Binding this site on human alsin (ALS2) posed a problem of mixed chemistry: its largely helical surface set leucines, a valine and a tyrosine among lysines, histidines and serines, so an antibody Fv had to cover nonpolar patches without stranding polar groups. All structures and binding outcomes were computed rather than measured.

Target sequence: GYIASLHELATTERRFYSKLSDIKSQILRPLLSLENLGTTTTVQLLQEVASRFSKLCYLIGQHGASLSSFLHGVKEARSLVILKHSSLFLDSYTEYCTSITNFLVMGGFQLLAKPAIDFLNKNQELLQDLSEVNDENTQLMEILNTLFFLPIRRLHNYAKVLLKLATCFEVASPEYQKLQDSSSCYECLALHLGRK

Starting Fv: VH: EVQLVESGAEVKKPGSSVKVSCKASGGTFSDYAISWVRQAPGQGPEWMGGIIPLFDTAKYAPKFQGRVTITADDFAGTVYMELSSLRSEDTAMYYCARESYWGDYFDYWGKGTTVTVSS VL: QSVLTQPPSVSAAPGQKVTISCSGSSSNIGDNYVSWYQQLPGTAPKLLIYDNNKRPSGIPDRFSGSKSGTSATLGITGLQTGDEANYYCGTWDSSLSAGYVFGGGTKLTVL

Numbering was sequential along each chain; antibody residues are labelled heavy or light, and unlabelled residues belong to alsin. In the starting model, heavy Trp102 lay against Lys24, Leu28, Arg29, Leu32, Ala50 and Ser54, while heavy Asp31 and light Asp51 formed salt bridges with Lys55 and Arg29, respectively.

The first variant was heavy L54I + K59R, in CDR-H2. Heavy Leu54 had rested on Val81, His85 and Leu88, whereas heavy Lys59 had no persistent contact. Compared with the start, the variant was predicted to bind slightly tighter, and it was kept. Heavy Ile54 touched only His85, which gained a hydrogen bond from heavy Asp74 and lost contact with heavy Phe75. The branched isoleucine may have resettled the loop, but neither mutation was isolated.

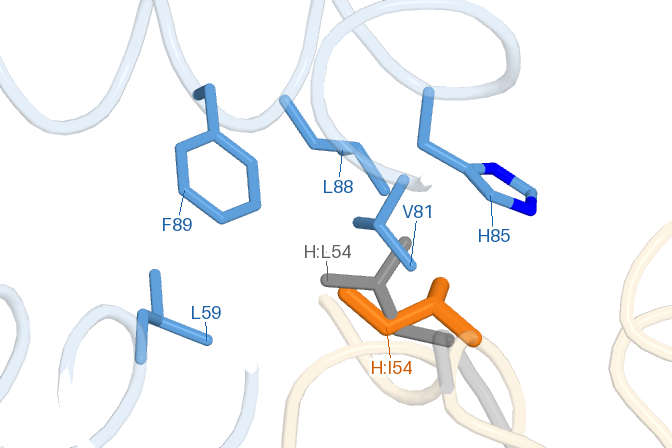
Heavy L54I near Leu59, Val81, His85, Leu88 and Phe89, with the old side chain gray, the new one orange and target residues blue. The close-ups each come from a single predicted structure, whose polar contacts are dashed; the discussion ignores those that don't recur across predictions.

Heavy G50Y + R59E altered two residues that did not steadily engage alsin. Predicted affinity was slightly lower than for the best design so far, and the variant was dropped. Neither new side chain engaged the target either, leaving the decline unexplained.

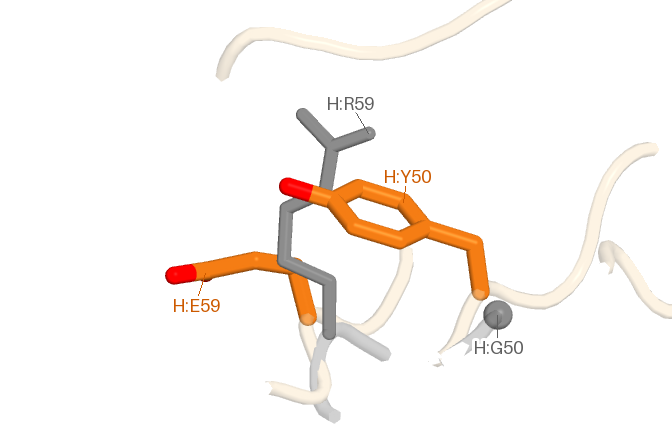
Heavy G50Y + R59E, with no target residue close enough to draw.

Heavy R59K + light S94D likewise replaced residues without lasting contacts. Set against the best design so far, it was modelled as an equivalent binder and was not retained. Both positions stayed out of contact, although heavy Ile54 picked up Leu88.

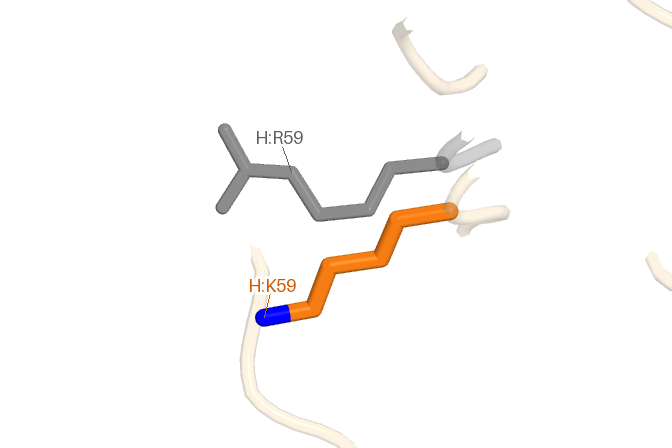
Heavy R59K, with no target residue close enough to draw.

In heavy S30R + light K54R, the CDR-H1 serine had been unengaged, while the CDR-L2 lysine had hydrogen-bonded to the Leu32 backbone and rested on Ser33. The model expected binding to hold, and the pair was set aside. Light Arg54 kept the hydrogen bond, and heavy Arg30 grazed His85. New bonds from heavy Asp56 to Lys75 and Arg78 may have been offset by losses at His85 and Lys24.

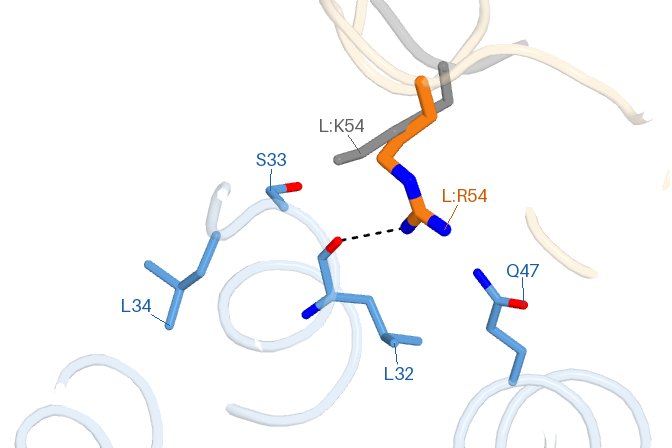
Light K54R beside Leu32, Ser33, Leu34 and Gln47.

Light D31E + N53K + K54R replaced the same lysine at Leu32 and Ser33, along with two residues lacking steady contacts. This variant was predicted to bind more avidly and became the best design so far. Light Lys53 lay against Ser33 and hydrogen-bonded to its backbone, while light Arg54 brushed Leu32, Ser33 and Gln47. Lysine's greater reach than asparagine plausibly helped, but the gain belonged to the set.

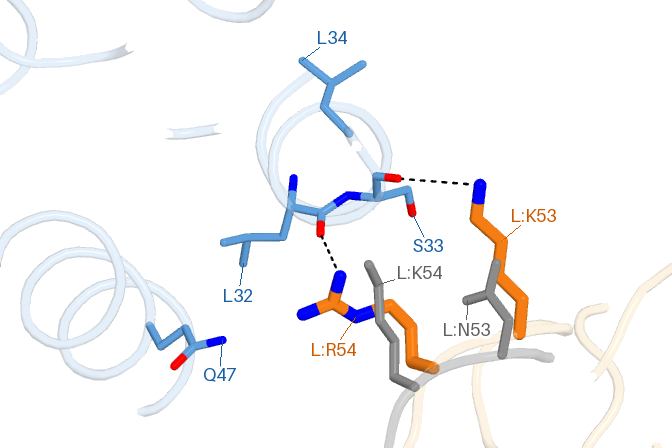
Light N53K + K54R beside Leu32, Ser33, Leu34 and Gln47.

Heavy S30R + light R54K changed the unengaged serine and the arginine that brushed Leu32, Ser33 and Gln47. Against the best design so far, it was predicted to bind far more weakly and was discarded. Heavy Arg30 hydrogen-bonded to His85, and light Lys54 only skimmed Leu32 and Ser33. Despite gains at Tyr58, Ser66 and Lys75, heavy Tyr101 lost its backbone hydrogen bond to Lys24 and heavy Trp102 lost Leu28, suggesting a less well seated CDR-H3.

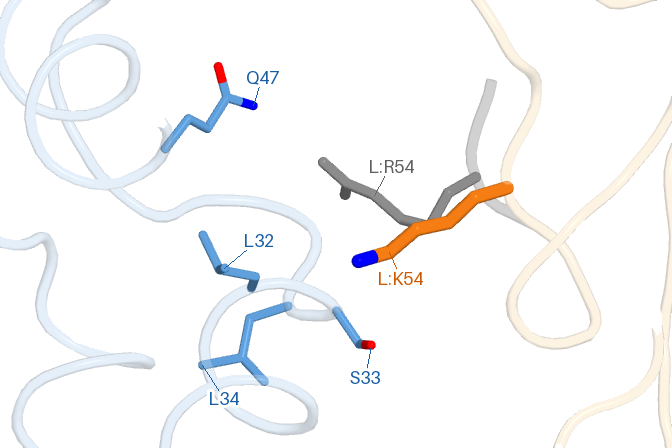
Light R54K beside Leu32, Ser33, Leu34 and Gln47.

Heavy S30R was then made alone, again replacing a serine with no steady partner. Computed affinity was similar, and it was not kept. The arginine hydrogen-bonded to His85, while heavy Asp31 lost Leu88. This implicated light R54K in the preceding drop. Because light K54R had brought no evident gain in its first pairing, the value of light Arg54 probably depended on its neighbours.

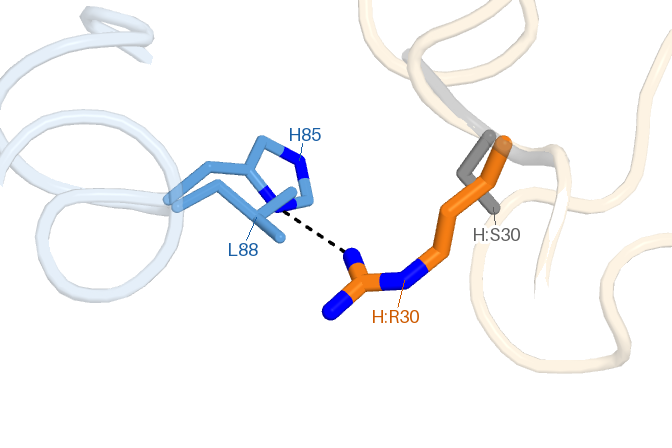
Heavy S30R near His85 and Leu88.

Heavy D31E lengthened the CDR-H1 acid that paired with Lys55 and lay against Leu88. Set against the best design so far, it was a weaker predicted binder and was rejected. Glutamate preserved both interactions, and heavy Ala33 and heavy Glu99 gained contacts with Tyr58. However, heavy Tyr101 lost Ser54, and heavy Trp102 lost packing against Lys24 and Leu28. Accommodating the extra methylene may have displaced CDR-H3.

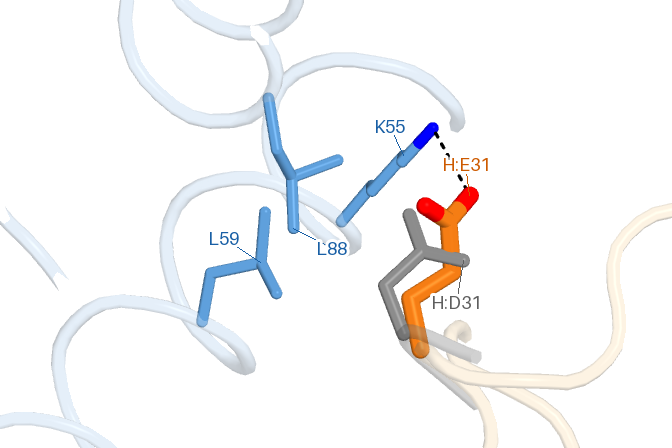
Heavy D31E near Lys55, Leu59 and Leu88.

Heavy R59K alone restored the starting lysine where arginine had made no stable contact. The model expected binding to rise slightly, and the reversion was carried forward. The lysine also stayed clear of alsin, but heavy Tyr101 gained a backbone hydrogen bond to Ser54, so any benefit was presumably indirect.

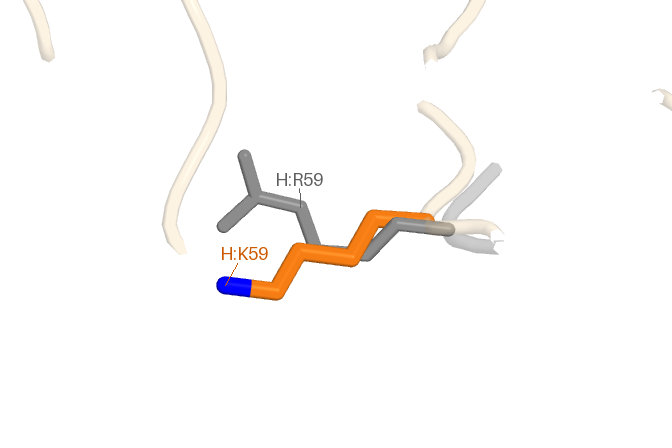
Heavy R59K, with no target residue near enough to show.

Light E31D + K53N reverted an unengaged glutamate and the lysine bonded to the Ser33 backbone. The variant was expected to bind slightly less avidly and was dropped. Light Asp31 remained unengaged and light Asn53 only grazed Ser33, consistent with a side chain too short to keep the bond.

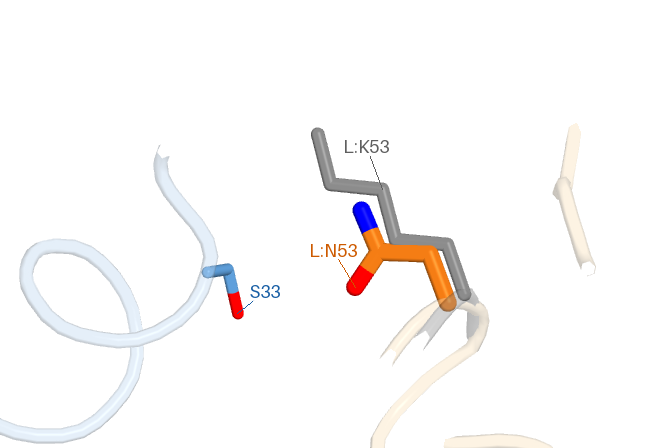
Light K53N beside Ser33.

Light E31D + K53N + R54W repeated those reversions and also replaced the arginine near Leu32, Ser33 and Gln47. Compared with the best design so far, it was predicted to bind far more weakly and was discarded. Light Asn53 had no hold on Ser33, light Trp54 merely brushed Leu32 and Leu34, and heavy Tyr101 lost its bond to Ser54. Since the reversions alone had cost little, the rigid indole probably suited this edge poorly compared with a flexible cation.

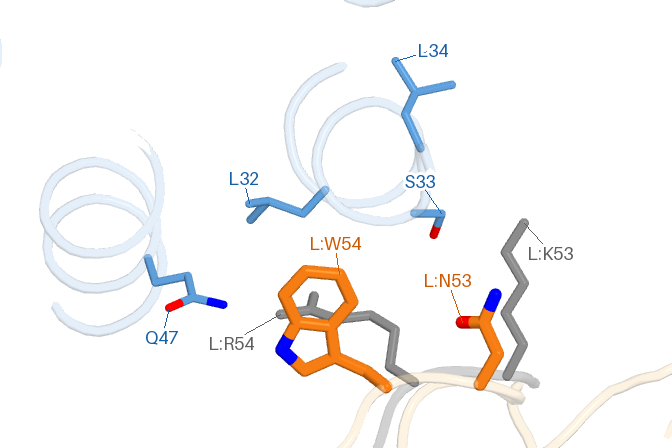
Light K53N + R54W beside Leu32, Ser33, Leu34 and Gln47.

Heavy A33M + Y101Q changed an alanine that grazed Tyr58 and the CDR-H3 tyrosine that lay against Lys55 and Tyr58, with backbone hydrogen bonds to Lys24 and Ser54. Predicted affinity was far lower, and the variant was rejected. The complex could not be modelled reliably, so no new contacts could be assigned. Loss of the aromatic ring, crowding by methionine, or both might have been responsible.

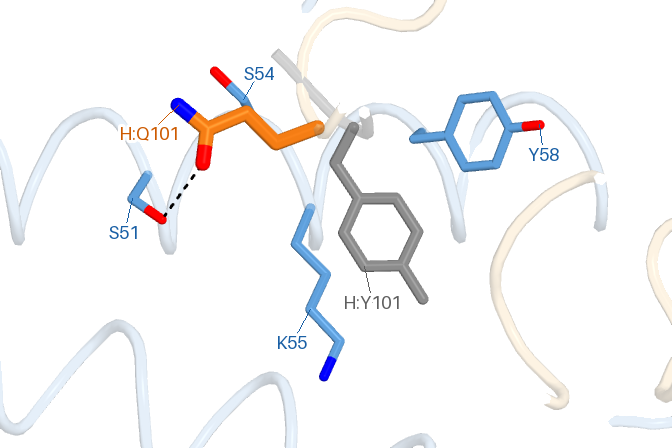
Heavy Y101Q near Ser51, Ser54, Lys55 and Tyr58.

Heavy S30R + D56G replaced CDR-H1 and CDR-H2 residues that both lacked steady contacts. Set against the best design so far, it was modelled as a stronger binder and was adopted. Heavy Arg30 hydrogen-bonded to His85 and leaned on Leu88, while heavy Gly56 stayed unengaged. Heavy Ile54 gained Leu88 and heavy Asp74 settled against His85, although heavy Tyr101 lost its bond to Ser54. As the arginine alone had earlier been neutral, glycine may have let the loops fit this patch more closely, but it was never tested separately.

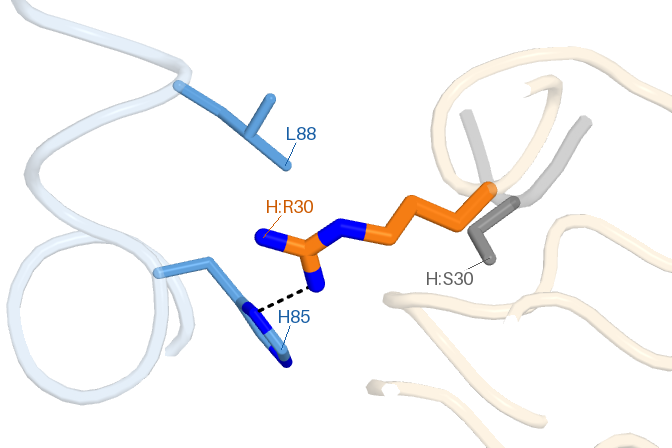
Heavy S30R near His85 and Leu88.

Heavy D31E + Y32W changed the aspartate at Lys55 and Leu88 and its unengaged neighbour. The model expected binding to fall, and neither mutation was kept. Glutamate retained both partners, and heavy Trp32 found none. Heavy Phe55 gained Leu59 and Phe89, but heavy Trp102 lost its packing against Lys24, again suggesting a shifted CDR-H3.

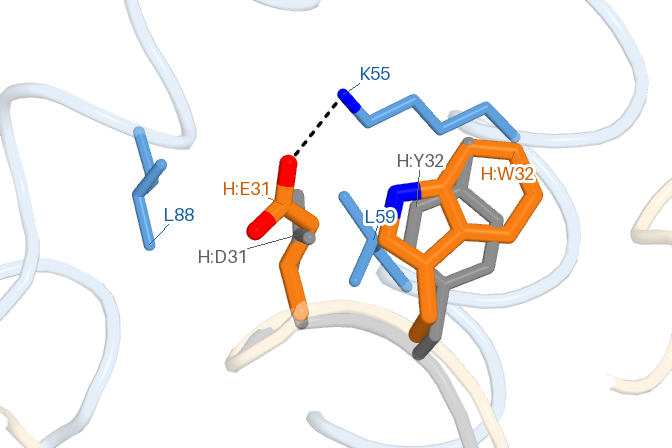
Heavy D31E + Y32W near Lys55, Leu59 and Leu88.

Light E31D + K53N was retested on the updated design, where light Lys53 simply rested on Ser33 and light Glu31 had no steady partner. It was predicted to bind slightly less avidly and was dropped. Neither new residue held a contact, and heavy Trp102 no longer packed against Lys24. The result again fitted a modest advantage for lysine's reach.

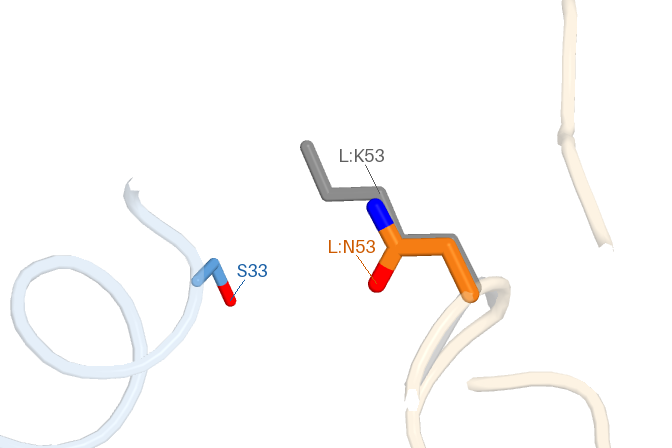
Light K53N beside Ser33.

Heavy D31E was also retested alone, with the aspartate still engaging Lys55 and Leu88. Compared with the best design so far, the variant was predicted to bind more weakly and was rejected. Both contacts survived, but heavy Ile54 lost Leu88 and heavy Trp102 lost packing against Lys24. That second loss accompanied every heavy Glu31 variant, suggesting that the acid's length mattered as well as its charge.

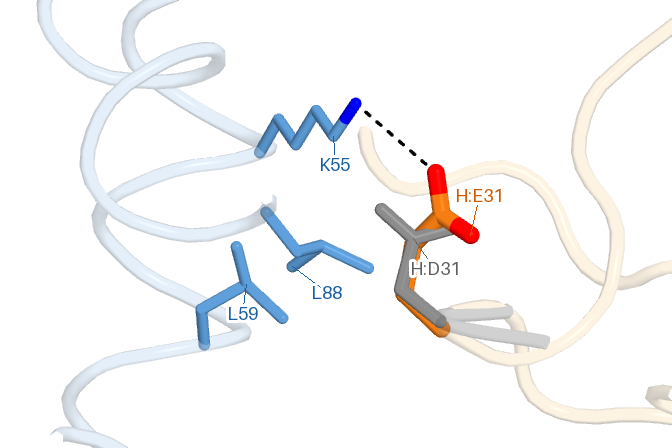
Heavy D31E near Lys55, Leu59 and Leu88.

The best design overall carried heavy S30R + L54I + D56G and light D31E + N53K + K54R. It had a confidently modelled interface and was predicted to bind far better than the start.

Final Fv: VH: EVQLVESGAEVKKPGSSVKVSCKASGGTFRDYAISWVRQAPGQGPEWMGGIIPIFGTAKYAPKFQGRVTITADDFAGTVYMELSSLRSEDTAMYYCARESYWGDYFDYWGKGTTVTVSS VL: QSVLTQPPSVSAAPGQKVTISCSGSSSNIGENYVSWYQQLPGTAPKLLIYDNKRRPSGIPDRFSGSKSGTSATLGITGLQTGDEANYYCGTWDSSLSAGYVFGGGTKLTVL

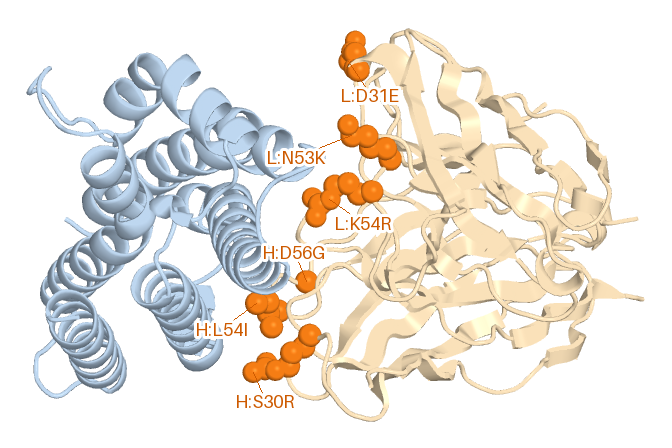
The final complex, with alsin pale blue, the Fv pale orange and side chains differing from the start as orange spheres.

The predictions favored an aromatic centre, with heavy Trp102 against Lys24, Leu28, Arg29, Leu32 and Ala50, and heavy Tyr101 against Ser54, Lys55 and Tyr58. Nonpolar heavy Ile52, heavy Ile54 and heavy Phe55 extended the interface across Gln62, Val81 and Leu88. Aspartates at heavy 31, heavy 74 and light 51 met Lys55, Lys84 and Arg29, respectively, although only the first was varied. At the edges, the models preferred long cationic side chains: light Lys53 with light Arg54 at Ser33 and Leu32, and heavy Arg30 at His85 and Leu88 when accompanied by heavy Gly56. They disfavored glutamate at heavy 31, tryptophan at light 54, lysine there alongside light Lys53, and the combined replacement of heavy Ala33 and heavy Tyr101. Contacts added elsewhere generally did not improve predicted binding when CDR-H3 packing loosened.